The target was ClpS, a bacterial adapter protein that delivers substrates to the ATP-dependent Clp protease. The binder was a nanobody of 118 residues.

Target sequence: MATEPGQHRGTAILEREEARDAKPPRWKVVLLNDDYTTMEFVIHVLKSYFHKSHAEATELMLTVHEQGSAVAGVYSRDIAETKVAQVQAAATAEGHPLRCRAEPE

Starting nanobody: QVQLVESGGGLVQAGGSLRLSCAASGSTSRLWLMGWYRQAPGKQRDFLAVIDSDGNPTYADSVKGRFTISRDNAKNTAYLQMNSLKVEDTAVYYCAAGLENGPMRLYWGQGTQVTVSS

The predicted pose of the binder on its target:
Amino acid sequence: MATEPGQHRGTAILEREEARDAKPPRWKVVLLNDDYTTMEFVIHVLKSYFHKSHAEATELMLTVHEQGSAVAGVYSRDIAETKVAQVQAAATAEGHPLRCRAEPE
Amino acid sequence: QVQLVESGGGLVQAGGSLRLSCAASGSTSRLWLMGWYRQAPGKQRDFLAVIDSDGNPTYADSVKGRFTISRDNAKNTAYLQMNSLKVEDTAVYYCAAGLENGPMRLYWGQGTQVTVSS
């Protein structure tokens, strides 16, 4: 407790401490490999929902194949969950079993 | 079904160049991606480069600036030009191919040995 008034000194102190210590947690959006989703659909998803260039999307797609998964992007939790929902909806609409999930960084 | 046959491997001195070729045959009408991987003894197979049917290449960071992929769609053939070769490039080089609208699965060639001597 050694604080003087700052309240807002306390508030001012808290704001400074929060600014120094608190960055919002980041969440990875991860695509998972499967034996049925097409390479082109994965590239489409990466370009459309994660704003990857064609070359970036191609390399990430190959990483999903080779490593079983790849990080498509890192966002705030709310945005990451929105991305997961968008990908799952797109996959369902095209009849692909592609899975996507958000994980803390 | 697609068959892939690599050629152009061999022994080369460090600093030298080699050009690999990969000819595809069989059911090639939907051939979309062609590319190259390599595997050194005791190591995982490493991605090097792929090129799509529109000619757009993608390279691993480890080979950018030294390796160039190209393809001839009329011949169903992809090429890997490898310059400034290092002893660390010694490996079996595998051609890979993916079909348009195919699952995330690649066809593989038998591989060709590249040995870079100091």

The site on ClpS comprised a loop, D34 to T38, and helical residues: M39, E40 and I43, then H54, A55, T58, E59, M61, L62, H65 and E66. Numbering is sequential along each chain and follows no antibody scheme. All structures, and all verdicts on whether a change helped, hurt or preserved binding, came from computation rather than measurement. Each step altered the nanobody and was compared with the reference, the best design up to that point.

## Step 1: L106→I

L106→I in CDR3 ranked worse than the starting design. Leucine had rested against target L62 and H65, whereas the variant could not be placed reliably. Isoleucine is equally hydrophobic but branches nearer the backbone, which may have spoiled the fit.

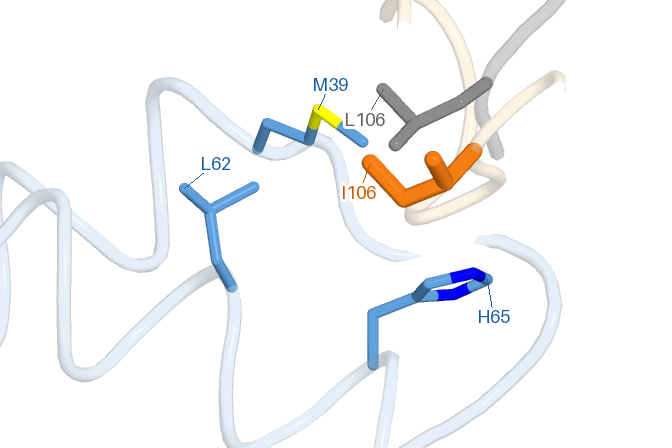
L106→I beside target M39, L62 and H65, with the old side chain gray, the new one orange and target residues blue. Here and below, any dashes link polar atoms that lie close in one sampled model; the text goes by what most predictions agree on, which may be fewer bonds.

## Step 2: L33→Y and D52→N

L33→Y in CDR1 with D52→N in CDR2 was far inferior by the score. L33 had grazed target M39 and M61, and D52 had hydrogen-bonded to target H54. No dependable pose emerged, and the added bulk could not be separated from the lost charge as a cause.

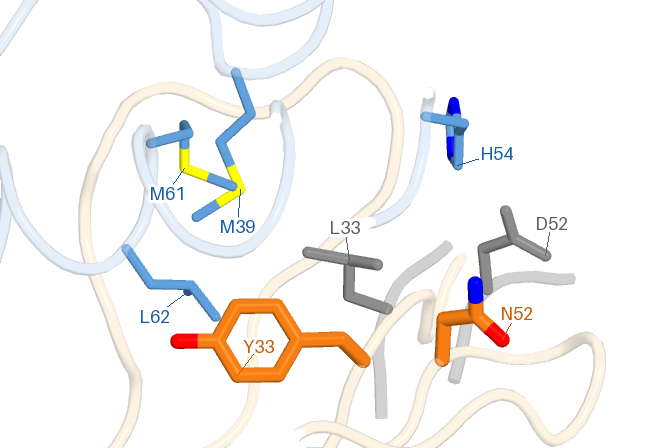
L33→Y and D52→N with target M39, H54, M61 and L62.

## Step 3: N101→D

N101→D in CDR3 was predicted to impair binding. N101 had made a backbone hydrogen bond to target E40; the variant's placement was uncertain. A new carboxylate near that glutamate was plausibly repelled.

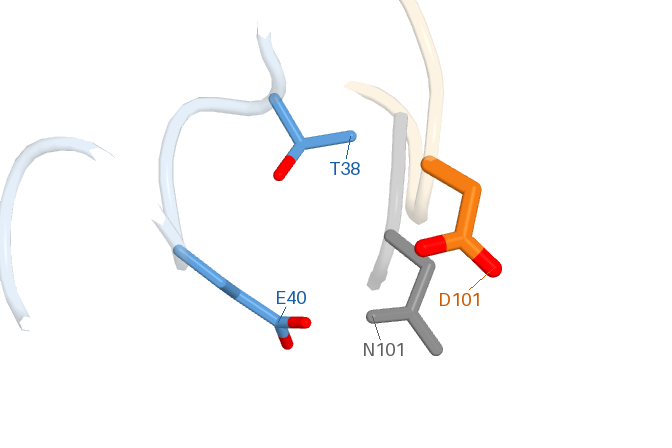
N101→D with target T38 and E40.

## Step 4: Y59→R and G102→P

Y59→R in CDR2 with G102→P in CDR3 ranked better, and the pair became part of the reference. Binder residue 59 only brushed target E59, before and after. G102 had shared a backbone hydrogen bond with target M39, whereas proline, which has no amide hydrogen to donate, lay against target Y36.

Nearby, binder N101 lost its bond to E40. Binder M104 gave up contact with target N33 and a backbone bond with T37, gaining a backbone bond with D35 and contacts with D35 and Y36. A stiffer loop or a better charge match could have helped, but neither change was tested alone.

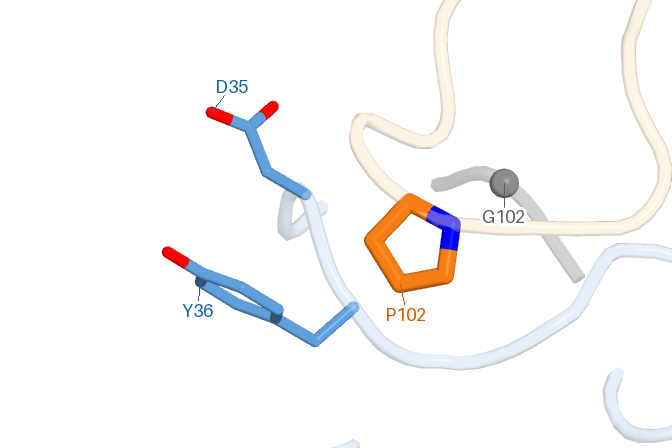
G102→P with target D35 and Y36, the old binder overlaid on the new pose.

## Step 5: L106→F

L106→F was predicted to be severely damaging. In the reference, leucine nestled among target M39, L62 and H65; phenylalanine yielded no trustworthy pose. Together with step 1, this suggested that shape mattered here as well as hydrophobicity.

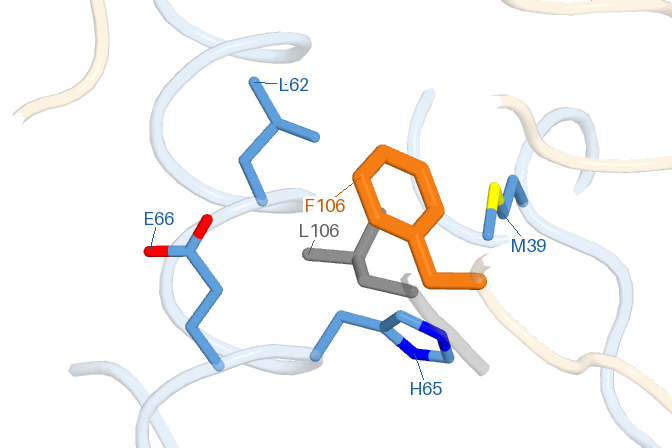
L106→F with target M39, L62, H65 and E66.

## Step 6: T58→N

Binder T58→N in CDR2 ranked far worse. The threonine had leaned on the target's A55 and T58, and the variant's position was unresolved. Asparagine lacks the methyl group that probably suited this small patch.

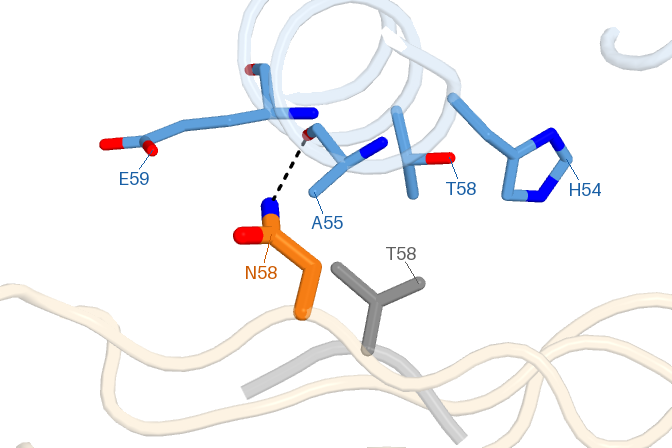
Binder T58→N with target H54, A55, T58 and E59.

## Step 7: W32→Y

W32→Y in CDR1 was superior by the score and was carried forward. Both rings covered target M39 and E40, so the contacts did not explain the gain. A smaller aromatic with a hydroxyl may have suited this partly nonpolar, partly charged surface.

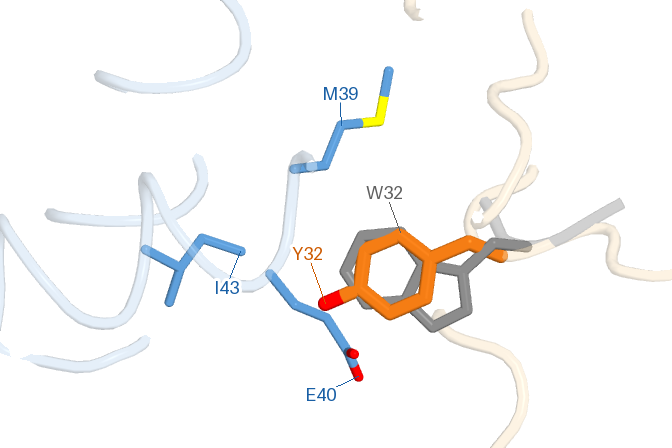
W32→Y with target M39, E40 and I43.

## Step 8: P102→K

P102→K was predicted to be tolerated, ranking about level, and the reference kept proline. Contact with target Y36 gave way to glancing contacts with T37, T38 and M39, and binder M104 lost its hold on D35 and Y36. Binder L33 met target M39 and D52 bonded to target H54, perhaps compensating, although binder E100 approached the like-charged target E40.

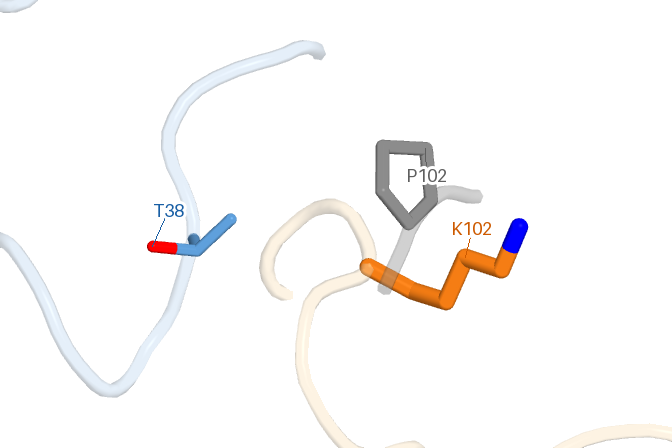
P102→K with target T38, the old binder overlaid on the new pose.

## Step 9: L99→R

L99→R in CDR3 was predicted to improve binding and entered the reference. Either side chain only skimmed target M39, so no new contact accounted for the result. Positive charge may have complemented the acidic site from a distance.

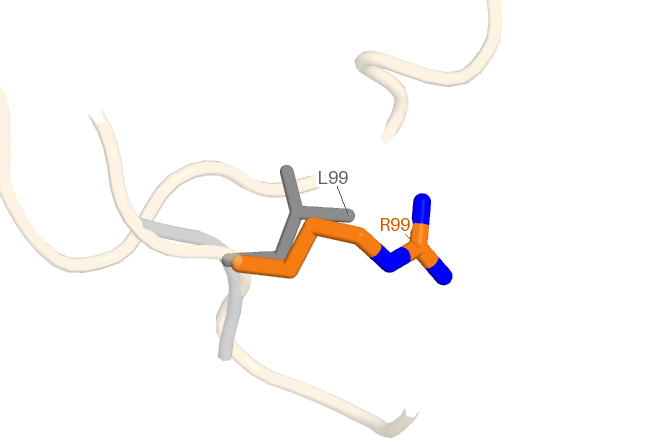
L99→R, with no target residue close enough to be drawn.

## Step 10: Y32→K

Y32→K ranked far below the reference. Tyrosine had by now spanned target M39, E40 and I43; lysine kept only E40, with which it formed a salt bridge. Binder Y37 lost its hydrogen bond to target E66, and L106 lost M39. The ion pair, with new contacts from binder L33 and P103, apparently could not replace the ring's nonpolar coverage.

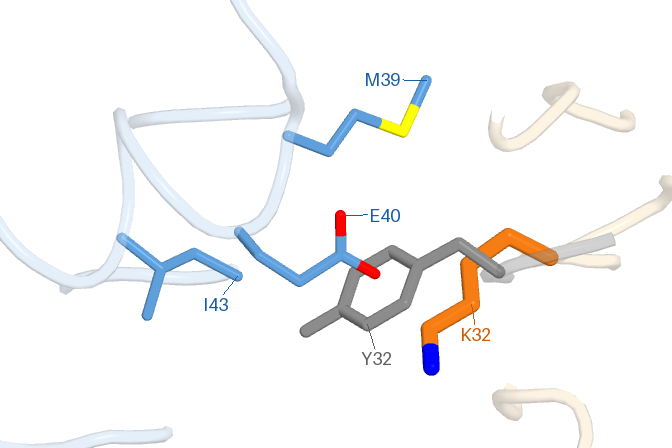
Y32→K with target M39, E40 and I43.

## Step 11: Y32→G

Y32→G was also far inferior by the score. Glycine made no lasting contact where the ring had covered target M39, E40 and I43. Binder Y37 moved from target E66 to L62 and V50 lost L62, while binder R45 paired with E66 and L33 reached M39. The ring thus seemed to help seat the wider interface.

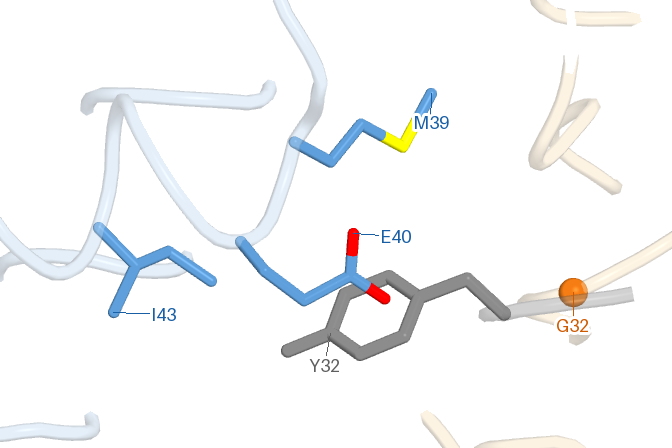
Y32→G with target M39, E40 and I43.

## Step 12: L33→K

L33→K was predicted to impair binding greatly. Leucine had only lightly touched target M39, M61 and L62, yet lysine left the complex without a reliable arrangement. A charge was probably costly among these nonpolar neighbors, or it disturbed the nanobody's own packing.

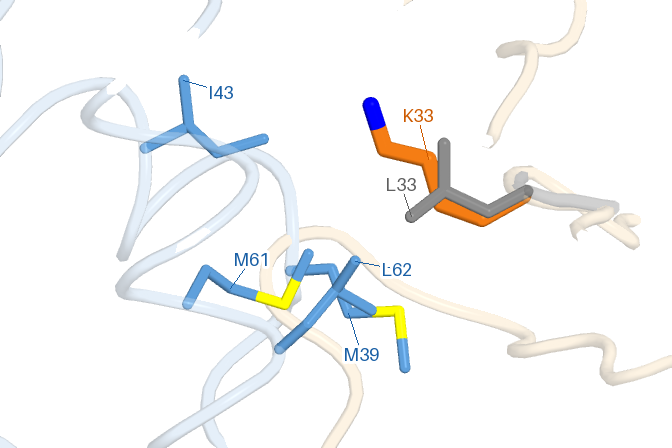
L33→K with target M39, I43, M61 and L62, the variant overlaid on the earlier design's pose.

## Step 13: T58→N and P102→N

Binder T58→N with P102→N ranked far worse. The old residues had contacted target A55 and T58, and target Y36, respectively; the variant could not be positioned with confidence. Since T58→N alone had fared similarly in step 6, little could be concluded about P102→N.

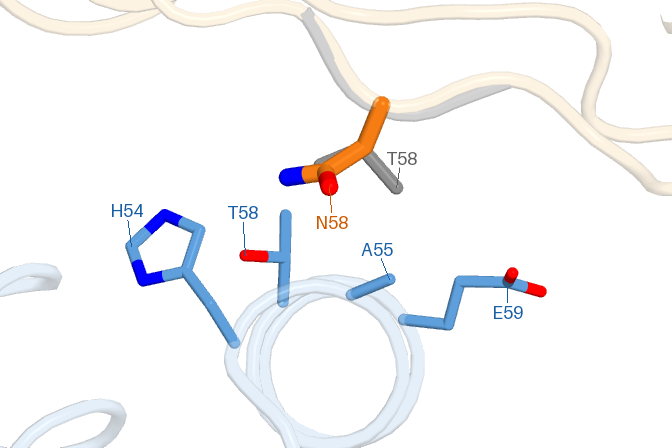
Binder T58→N with target H54, A55, T58 and E59, the variant overlaid on the earlier design's pose.

## Step 14: P102→L

P102→L was inferior by the score. Leucine left target Y36 and merely grazed T38 and M39. The surrounding shifts matched those of step 8, including binder M104's loss of D35 and Y36, so they did not explain why lysine had been tolerated. Lysine's charge may have offered a compensation that leucine lacked.

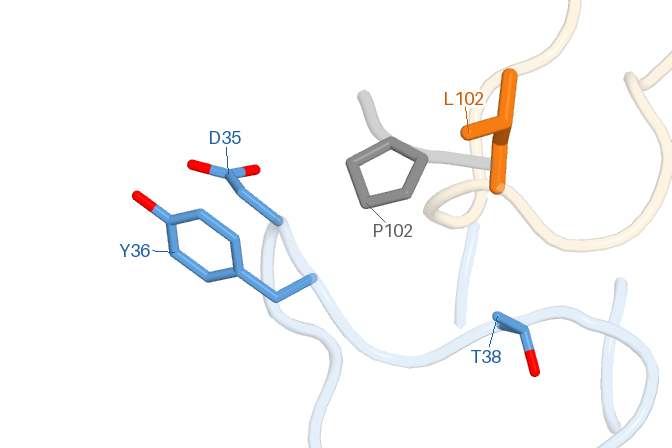
P102→L with target D35, Y36 and T38.

## Step 15: V50→P

For V50→P in CDR2, the prediction was heavy damage. Valine had sat against target L62, whereas proline met H54. Binder Y32 lost target I43 and Y37 lost E66, while binder R45, F47 and P103 gained contacts with target E66, T58 and D35, respectively. Proline may have distorted its strand and shifted the binding face.

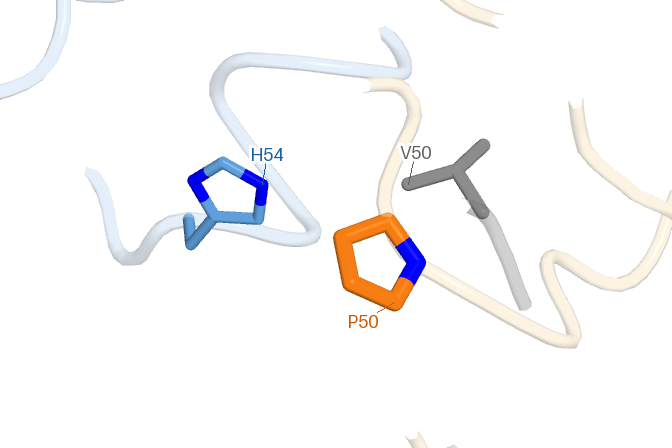
V50→P with target H54, the old binder overlaid on the new pose.

## Step 16: D52→S and L106→I

D52→S with L106→I ranked far worse. Serine lost aspartate's faint contact with target H54. Isoleucine kept target H65 but not M39 or L62, and binder Y37's hydrogen bond to E66 disappeared. This agreed with the poor fit inferred in step 1, though serine's share remained unknown.

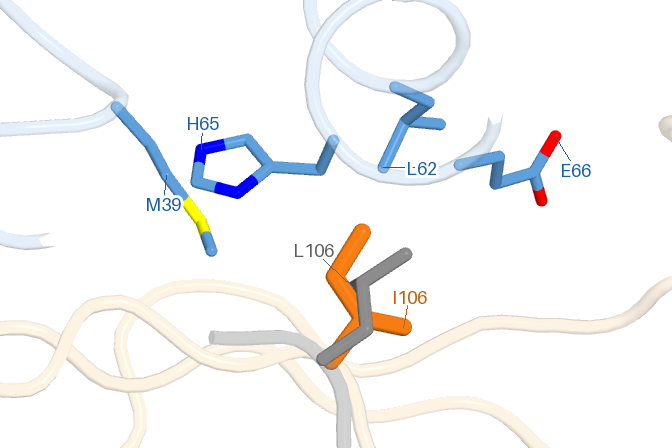
L106→I with target M39, L62, H65 and E66.

## Step 17: M104→I

M104→I in CDR3 was neutral by the score, and methionine stayed. Isoleucine preserved the backbone bond with target D35 and contacts with D35, Y36 and T38. It lost the backbone bond to H65 but lay against H65, T37 and M39, while binder L33 also reached M39. The position appeared to accept either hydrophobic shape.

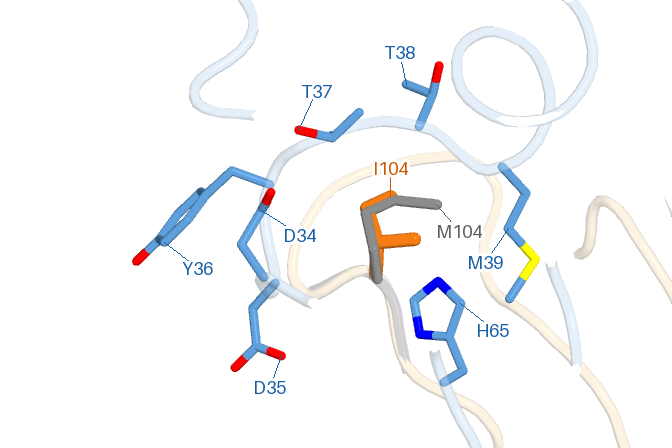
M104→I with target D34, D35, Y36, T37, T38, M39 and H65.

## The resulting design

The best design was the reference from step 9, carrying W32→Y, Y59→R, L99→R and G102→P. It ranked far better than the start, and its interface was predicted with confidence.

Final nanobody: QVQLVESGGGLVQAGGSLRLSCAASGSTSRLYLMGWYRQAPGKQRDFLAVIDSDGNPTRADSVKGRFTISRDNAKNTAYLQMNSLKVEDTAVYYCAAGRENPPMRLYWGQGTQVTVSS

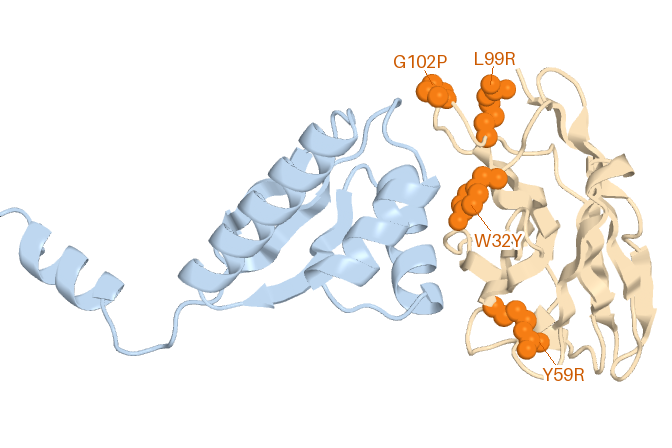
The final complex, with ClpS pale blue, the nanobody pale orange and side chains that differ from the start as orange spheres.

## What ClpS wants from a binder

The predictions favored closely fitted nonpolar contacts around target M39 and L62. Binder position 32 did best with an aromatic ring over M39, E40 and I43, tyrosine ranking above tryptophan. Position 106 favored leucine against M39, L62 and H65. Valine suited position 50 beside L62, and threonine suited position 58 against target A55 and T58.

Along the target loop, the models favored methionine or isoleucine at binder position 104, with its backbone bonded to D35, and proline or lysine at 102. Binder R105 formed a salt bridge with D35, while framework Y37 hydrogen-bonded to E66 and F47 lay against target E59 and L62. These residues were never varied, though every variant seen to lose the Y37 bond ranked far worse.

Arginine was favored at the margin, at binder position 99 and possibly 59, but lysine was strongly disfavored at 32 and 33. The predictions also argued against glycine at 32, proline at 50, asparagine at 58, aspartate at 101, leucine at 102, and isoleucine or phenylalanine at 106.